The target was a peptidase C39-like domain-containing protein from Priestia, and the sequence used may be just one domain of it.

Target sequence: MKIGKALSAIGLGVLMASTYLPSVEAAEQPDRLTTRDRGGTSLTYNIHEIEKVPSHKQAVGDKYDANCALIALTNLILYWDQKYPQLVGTDDWTRVENRLAALSNFDKQGTFYRSQYKPVLEEFIAEHGLSNYLEVKVIQNPTYEDVERYVSQGYPVQLSFNNYSYGAVKGFGDNHSVIIKGVVRMGNVKNVILRSGWKPVPDNAYHRWDDLQAKEQISVIVRK

Starting binder, a 90-residue minibinder: MEKTIYYTKEDLREILKLLKPFFPEAYKDEEVIEKLVDLLIDNDDALLRILLAYNDIKSEEDIKDFKFVVKDIFENDYKDHKDVLDKVFN

Here is the predicted structure of the unmutated complex.
Amino acid sequence: MKIGKALSAIGLGVLMASTYLPSVEAAEQPDRLTTRDRGGTSLTYNIHEIEKVPSHKQAVGDKYDANCALIALTNLILYWDQKYPQLVGTDDWTRVENRLAALSNFDKQGTFYRSQYKPVLEEFIAEHGLSNYLEVKVIQNPTYEDVERYVSQGYPVQLSFNNYSYGAVKGFGDNHSVIIKGVVRMGNVKNVILRSGWKPVPDNAYHRWDDLQAKEQISVIVRK
Amino acid sequence: MEKTIYYTKEDLREILKLLKPFFPEAYKDEEVIEKLVDLLIDNDDALLRILLAYNDIKSEEDIKDFKFVVKDIFENDYKDHKDVLDKVFN
Repeated sequence: MKIGKALSAIGLGVLMASTYLPSVEAAEQPDRLTTRDRGGTSLTYNIHEIEKVPSHKQAVGDKYDANCALIALTNLILYWDQKYPQLVGTDDWTRVENRLAALSNFDKQGTFYRSQYKPVLEEFIAEHGLSNYLEVKVIQNPTYEDVERYVSQGYPVQLSFNNYSYGAVKGFGDNHSVIIKGVVRMGNVKNVILRSGWKPVPDNAYHRWDDLQAKEQISVIVRK
Repeated sequence: MEKTIYYTKEDLREILKLLKPFFPEAYKDEEVIEKLVDLLIDNDDALLRILLAYNDIKSEEDIKDFKFVVKDIFENDYKDHKDVLDKVFN
């Protein structure tokens, strides 16, 4: 592979044993596998993946216990802050989480209920003067096609689902809230790319849509 | 948008060599890698997810994430091969 030297990156620089990992200081890296046929096998797929979706994560010992939804909606707001800086305009993501906790009455309830996501997000949008530009859509029991429609338009999607099974997202607790930042399909095989929202696991998770259980609700901030 | 990834078995071997720090010292790397290749060549869905994660590696930190992702995919997709997975990912 000609680009082997460009692919080393494990704190090893040029000396890294893996020739597939370029330096972290390099400009945007090429794909590690070629897009050109070289006598091997191929996979053809359709993908839409949204750039720069924030990846703040829930962790043990956080200010708010069981805060996966607060974190997911914080990431969603911070994505839109990149386009409408009056939403936040600072680099303090904890202020967003604190405000969502206040708007939802989280400390009194001990949780952030799915029924509150739309009104709380719309209140956040309104108090920052953006009600004429942004709105919130919610879909109960969503299909992959619902998610695919939003993600393909560049809209990150908050998903509420049940994580009791280790077959979908390992290491999460029971009910979980994430951001879908990508959809990938290969024929009838339907996959999502998630911002996991869980500190002990990577930023990105790659799962079949059908492996996610009790996919009860999506929430999306969209332009009017 | 439609994309195509091209790969060979040797590509898969090289990708799976990134998992080497997970392998217990008592197992021969070549034997473990070939077993993992055999599992992947018949499962295009699991393979696609692994290839997408591999193409996203930009740094040393990303390699730790890649190993986690690969382990997670194998444990989810190959639950009926627990004897192999326990040897590889313990």

The site had two neighbouring parts. The binder's first strand paired with the target's backbone along Thr41 to Ile47. Its third and fourth helices covered a largely nonpolar surface formed by target Leu43, Tyr45, Val184, Met186, Pro202 and Tyr206, with Asn191 and Arg208 offering polar contacts alongside.

Nothing here was measured experimentally: all structures and binding effects were computational predictions. Each variant was compared with the parent, meaning the best design up to that point, and its swaps were kept only where stated.

## Variant 1

p.Leu48Asp left the binder a far weaker one in the prediction. Leu48, on the third helix, had nestled against target Leu43, Tyr45 and Met186, whereas the variant could not be placed reliably on the target. Burying a carboxylate among such side chains strips away its water with little in return, which probably explained the loss.

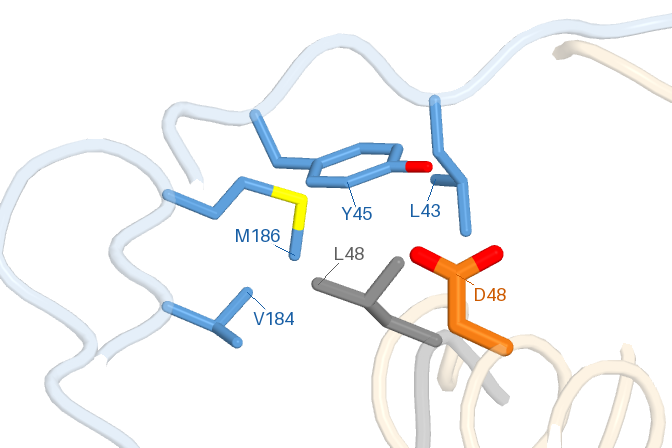
p.Leu48Asp laid onto the parent's pose, with the old side chain gray, the new one orange and target Leu43, Tyr45, Val184 and Met186 blue. These views use one predicted model apiece and draw its polar contacts as dashes; only those that persist from model to model count as bonds in the text.

## Variant 2

Under p.Asp45Gln/p.Lys79Tyr, predicted affinity hardly moved. Binder Asp45, on the third helix, had touched target Val189, hydrogen-bonded to Asn191 and formed a salt bridge with Arg208. Glutamine kept the hydrogen bond and still lay against Arg208, suggesting that the charge was dispensable. Binder loop position 79 made no lasting contact as either residue.

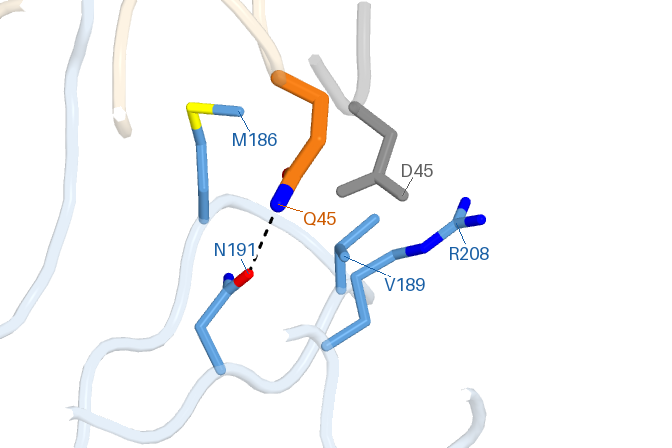
p.Asp45Gln near target Val189, Asn191 and Arg208.

## Variant 3

The predicted binding verdict on p.Leu48Gln/p.Leu52Ile: greatly worsened. Binder Leu52, one turn beyond Leu48, had rested on target Tyr45, Val184 and Tyr206, and with both replaced no dependable pose emerged. A polar group at 48 was again a plausible cause, but isoleucine's different branching could also have hurt, and the two were not separated.

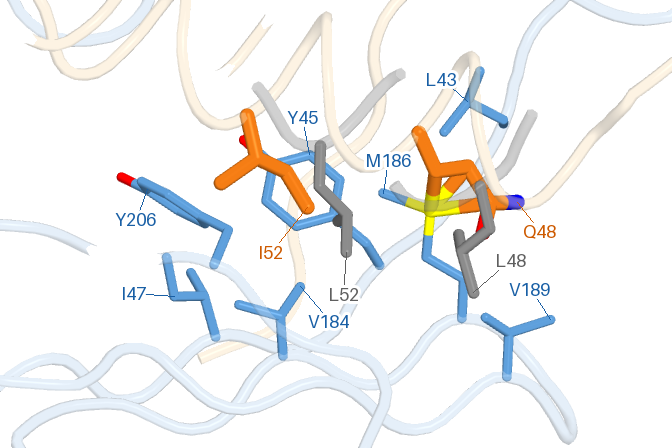
p.Leu48Gln/p.Leu52Ile near target Leu43, Tyr45, Met186 and Tyr206.

## Variant 4

Modelled binding by the p.Tyr6Phe variant resembled that of the parent. Tyr6, on the binder's strand, had made a backbone hydrogen bond with target Thr34 and touched Thr35, Arg36, Asp37 and Ser42. Phenylalanine retained only Thr35, while the binder shifted and its N-terminus met target Ala26 and Glu28. The hydroxyl appeared unnecessary.

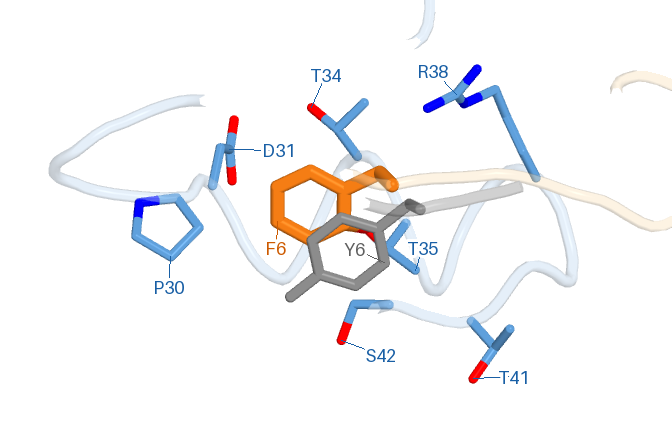
p.Tyr6Phe near target Thr34, Thr35 and Ser42.

## Variant 5

With p.Phe68Tyr present, the binder's grip was expected to hold steady. Both rings, projecting from the fourth helix, lay against target Val201 and Pro202, although the pose moved. Aromatic faces sit well on proline, and the added hydroxyl found no evident partner.

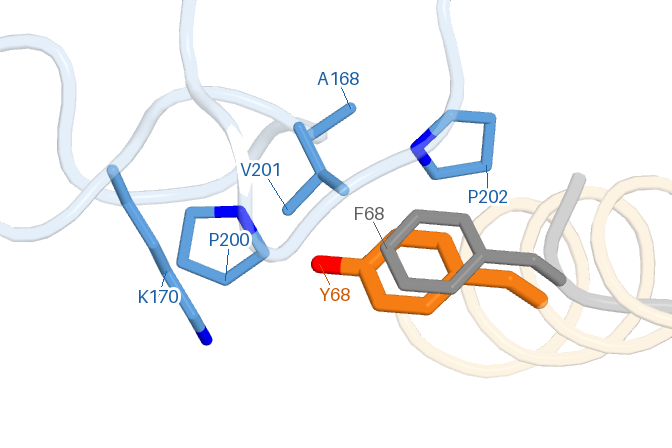
p.Phe68Tyr beside target Val201 and Pro202.

## Variant 6

p.Thr4Lys/p.Tyr6Lys left a much weaker predicted binder. Position 4 traded its hydrogen bond to target Thr44 for contact with Pro30 and Ser42, and Lys6 merely grazed Thr41 and Ser42. The backbone pairing of binder Met1 with target Ile47 also disappeared. Threonine and tyrosine both favor strands, so two flexible lysines may have unsettled the pairing, though neither could be blamed individually.

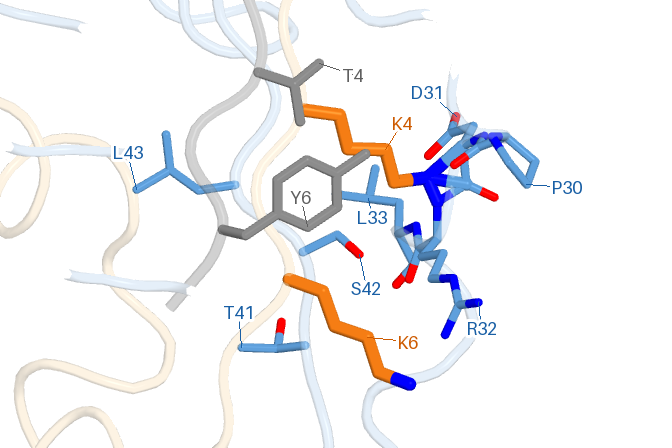
p.Thr4Lys/p.Tyr6Lys, with the old binder laid onto the new pose, near target Pro30, Thr41 and Ser42.

## Variant 7

Under p.Ile57Lys/p.Phe68Leu, computed affinity stayed about level. Ile57, in a binder loop, had touched target Arg32 and hydrogen-bonded to it through its own backbone; lysine made no regular contact. Binder Leu68 kept target Pro202 but lost Val201, so a smaller hydrophobic side chain seemed adequate there.

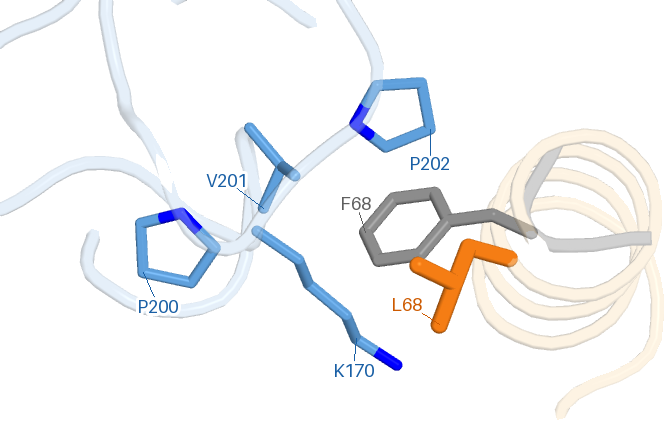
The p.Phe68Leu swap near target Val201 and Pro202.

## Variant 8

For p.Ile57Phe, the predicted verdict was steady binding. Phenylalanine also lost target Arg32 and found no consistent replacement as the binder repositioned. With both a charged and an aromatic residue tolerated, this loop position probably contributed little.

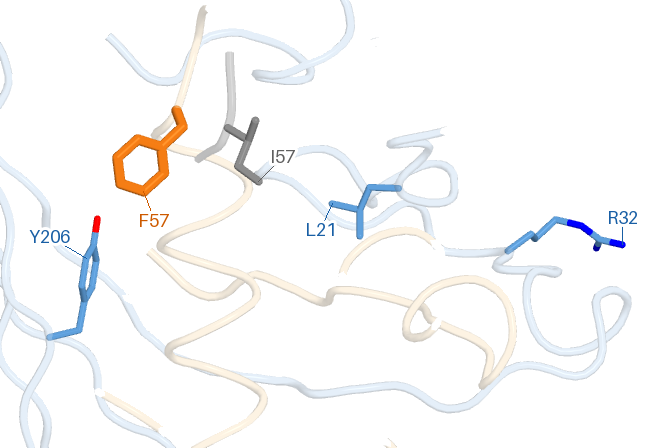
p.Ile57Phe with target Leu21, Arg32 and Tyr206.

## Variant 9

Predicted binding by the p.Glu75Tyr/p.Asn76Ser variant surpassed that of the parent. On the fourth helix, Glu75 had made no persistent contact, but Tyr75 lay against target Gly167. Glycine leaves the backbone exposed, offering a flat surface for a ring. Position 76 went from brushing target Gly167 and His207 to brushing Tyr166.

The pose also shifted, giving binder Thr4 a backbone hydrogen bond with target Ala27 and moving Ile5 from target Leu33 to Val24. This comparison could not divide the credit between the swaps, and both were carried into the new parent.

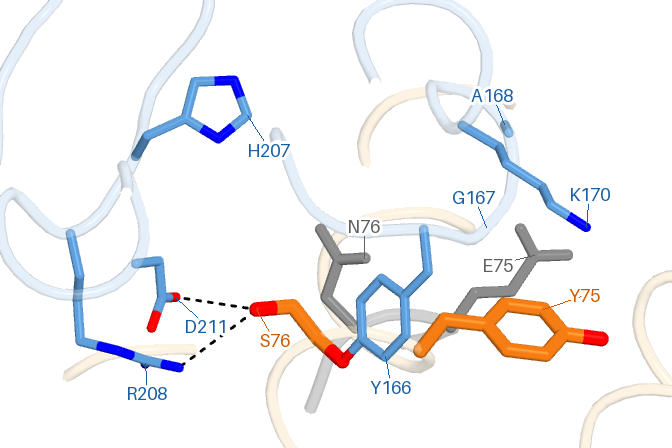
p.Glu75Tyr/p.Asn76Ser near target Tyr166, Gly167 and His207.

## Variant 10

With p.Asp45Tyr present, the binder's hold was predicted to loosen sharply. The tyrosine kept contact with target Val189, Asn191 and Arg208, and hydrogen-bonded to Asn191 and the Arg208 backbone. The salt bridge vanished, but glutamine had lacked it too without apparent harm. The local contacts did not explain so large a drop; perhaps the bulky ring forced the accompanying shift in pose.

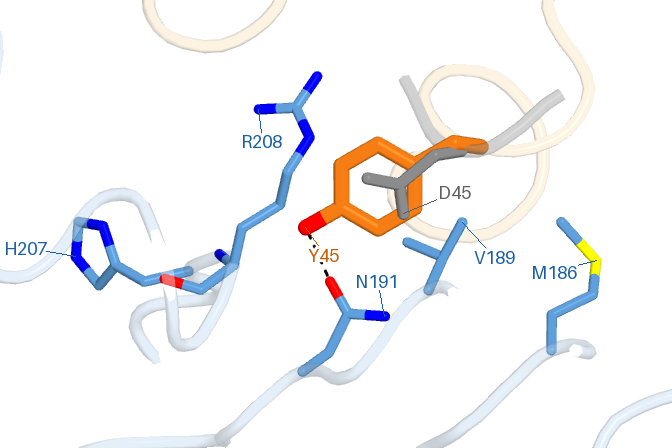
p.Asp45Tyr near target Val189, Asn191 and Arg208.

## Variant 11

p.Ser76Thr left an equally good binder by prediction. Serine had only skimmed target Tyr166, whereas threonine hydrogen-bonded to its backbone. A surface hydrogen bond largely replaces one with water, which may be why it brought no clear gain.

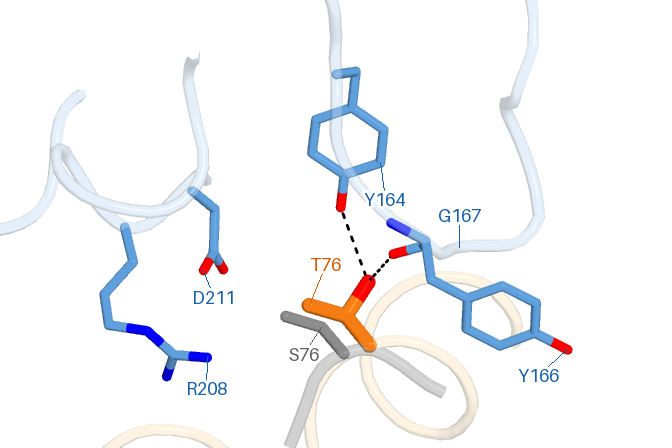
p.Ser76Thr near target Tyr166, Arg208 and Asp211.

## Variant 12

Under p.Val69Ser, predicted affinity moved upward. Valine, on the fourth helix, had pressed against target Pro202, while serine only lightly touched Pro202 and Asn204. Binder Phe68 gained contact with Pro202, and farther away Tyr6 reached target Asp31 and Thr8 reached Gly40. The smaller side chain may have let the helix settle more closely, since serine's own contacts explained little. This variant became the parent.

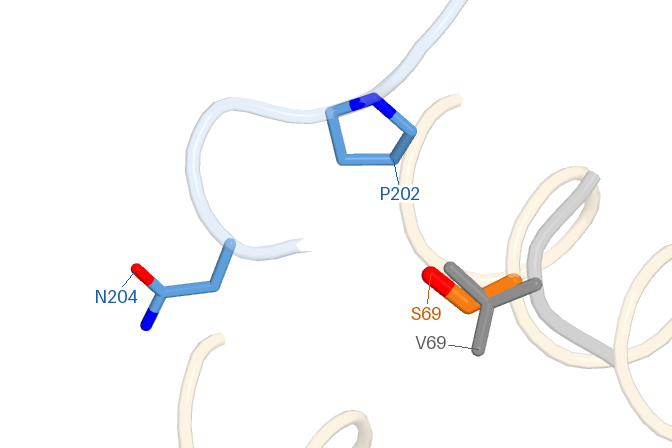
p.Val69Ser beside target Pro202 and Asn204.

## Variant 13

The computed binding verdict for p.Asp45Asn was steady. Asparagine preserved the contact with target Val189 and the hydrogen bond to Asn191 but gave up Arg208. Being nearly aspartate's shape without its charge, it offered cleaner evidence that the salt bridge was optional.

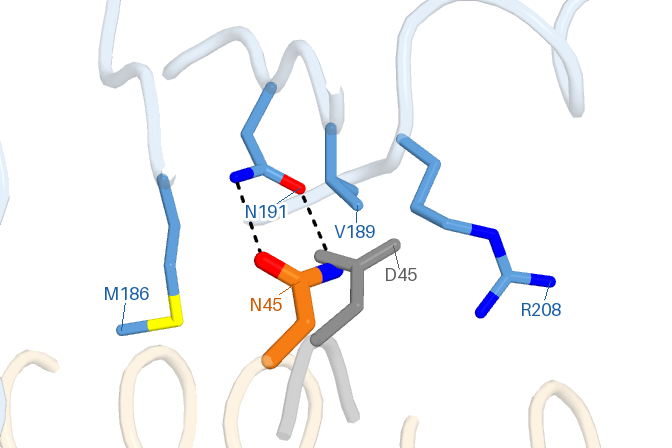
p.Asp45Asn near target Val189, Asn191 and Arg208.

## Variant 14

Binding by the p.Asp44Glu variant was predicted to resemble the parent's. Both acids, on the third helix, leaned against target Leu43, and the extra methylene found no new partner. Binder Tyr6 lost its contacts with target Asp31 at no evident cost.

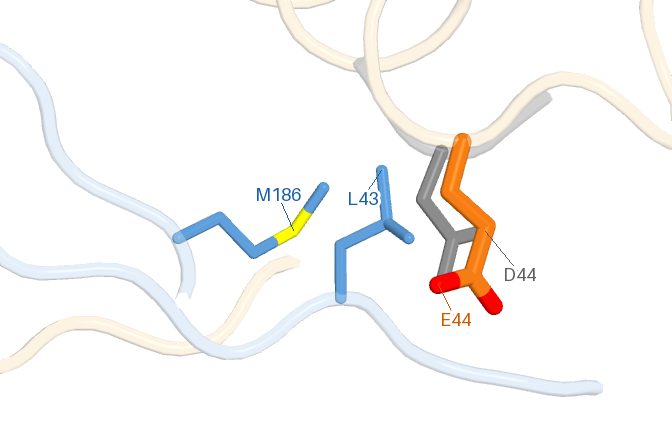
p.Asp44Glu beside target Leu43 and Met186.

## Variant 15

With p.Asp45Asn/p.Asn55Lys present, the modelled grip held. Binder Asn45 again hydrogen-bonded to target Asn191, this time also touching Arg208. Position 55, late in the third helix, exchanged a glancing contact with target Val24 for one with Leu33. The pose shifted, costing the strand its contacts with target Val24, Ala26 and Ala27, while binder Asp72 gained a hydrogen bond to the target's Gly167 backbone.

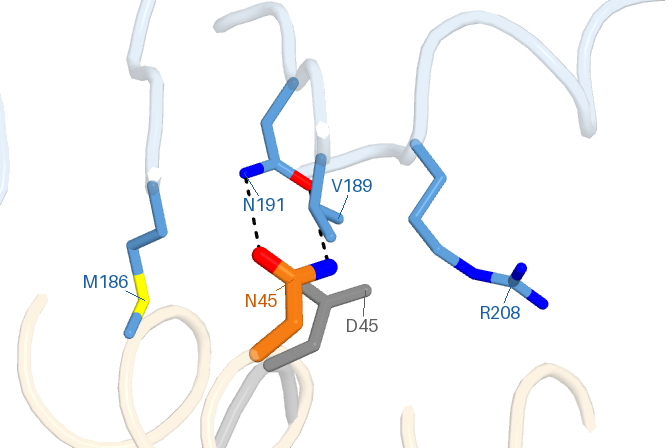
The p.Asp45Asn swap near target Val189, Asn191 and Arg208.

## Variant 16

p.Asn55Lys alone left the binder about as strong in the prediction. The lysine now skimmed target Tyr45 instead of Val24, and the same strand contacts were lost. Position 55 seemed peripheral in this pose, and the contacts with target Val24 to Ala27 looked expendable.

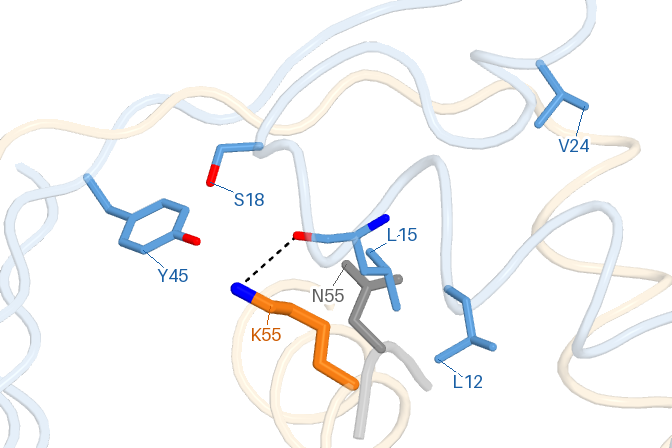
p.Asn55Lys near target Val24 and Tyr45.

## Variant 17

Under p.Tyr75Glu, predicted affinity moved downward. Restoring the original glutamate removed the contact with target Gly167 and supplied nothing in its place. The strand's contacts with target Val24 to Ala27 went too, but their loss had been tolerated twice already. This reversal isolated Tyr75 as a contributor, probably through its ring covering the glycine, and left the value of Ser76 unresolved.

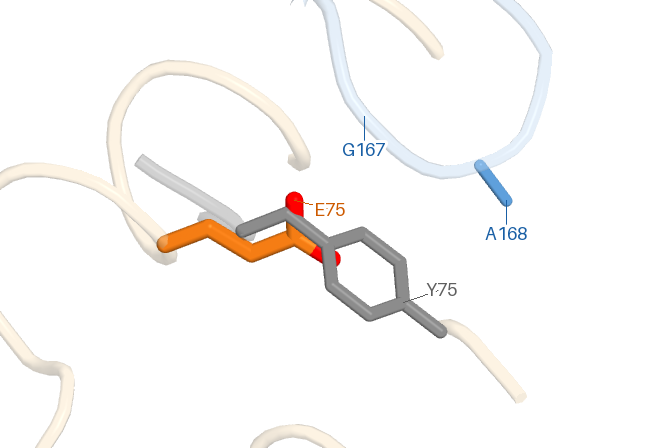
p.Tyr75Glu beside target Gly167 and Ala168.

## Variant 18

The predicted verdict on p.Tyr6Trp was unchanged binding. Tryptophan kept target Pro30, Thr35 and Ser42 and added Arg32 and Thr41, but lost tyrosine's hydrogen bond to the Asp31 backbone. Taken with phenylalanine's result, this suggested that the position accepted aromatic rings of varied size.

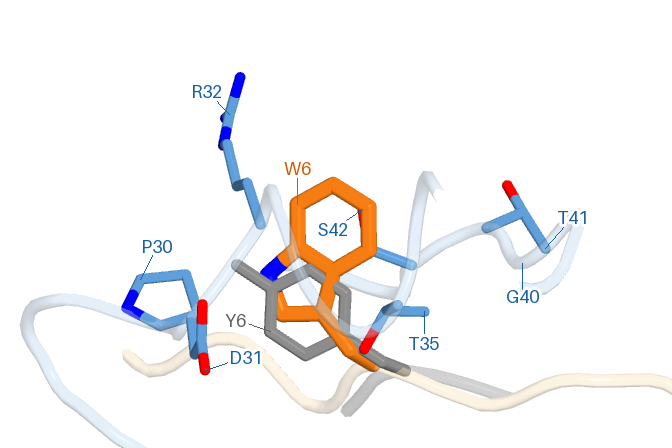
p.Tyr6Trp near target Pro30, Asp31, Arg32, Thr35 and Ser42.

## The best design and what the target wants

The best design was variant 12, carrying p.Val69Ser/p.Glu75Tyr/p.Asn76Ser. It was predicted to bind better than the starting design, with a confidently modelled interface.

Final sequence: MEKTIYYTKEDLREILKLLKPFFPEAYKDEEVIEKLVDLLIDNDDALLRILLAYNDIKSEEDIKDFKFSVKDIFYSDYKDHKDVLDKVFN

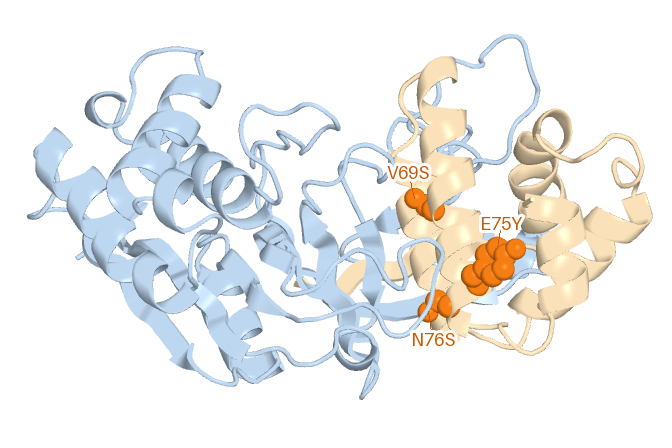
The final complex, with the target pale blue, the binder pale orange and side chains that differ from the start shown as orange spheres.

The predictions favored a binder strand paired along target Thr41 to Ile47, with any of the three tested aromatics at binder position 6. They also favored a hydrophobic centre, with binder Leu48 against target Leu43, Tyr45 and Met186. Leu52 sat beside it on target Val184 and Tyr206, though it was never changed alone. At binder position 45, aspartate, asparagine and glutamine all served, each hydrogen-bonding to target Asn191.

On the fourth helix, the models accepted an aromatic or leucine at 68 against target Pro202. They preferred serine to valine at 69, and tyrosine to glutamate at 75, over target Gly167. Serine or threonine suited 76, where the final serine hydrogen-bonded to target Arg208 and Asp211. Binder positions 44, 55 and 57 tolerated the swaps tried.

The changes to avoid, as predicted, were charge or probably any polar side chain at binder position 48, a bulky ring at 45, lysines together at 4 and 6, and loss of the ring at 75.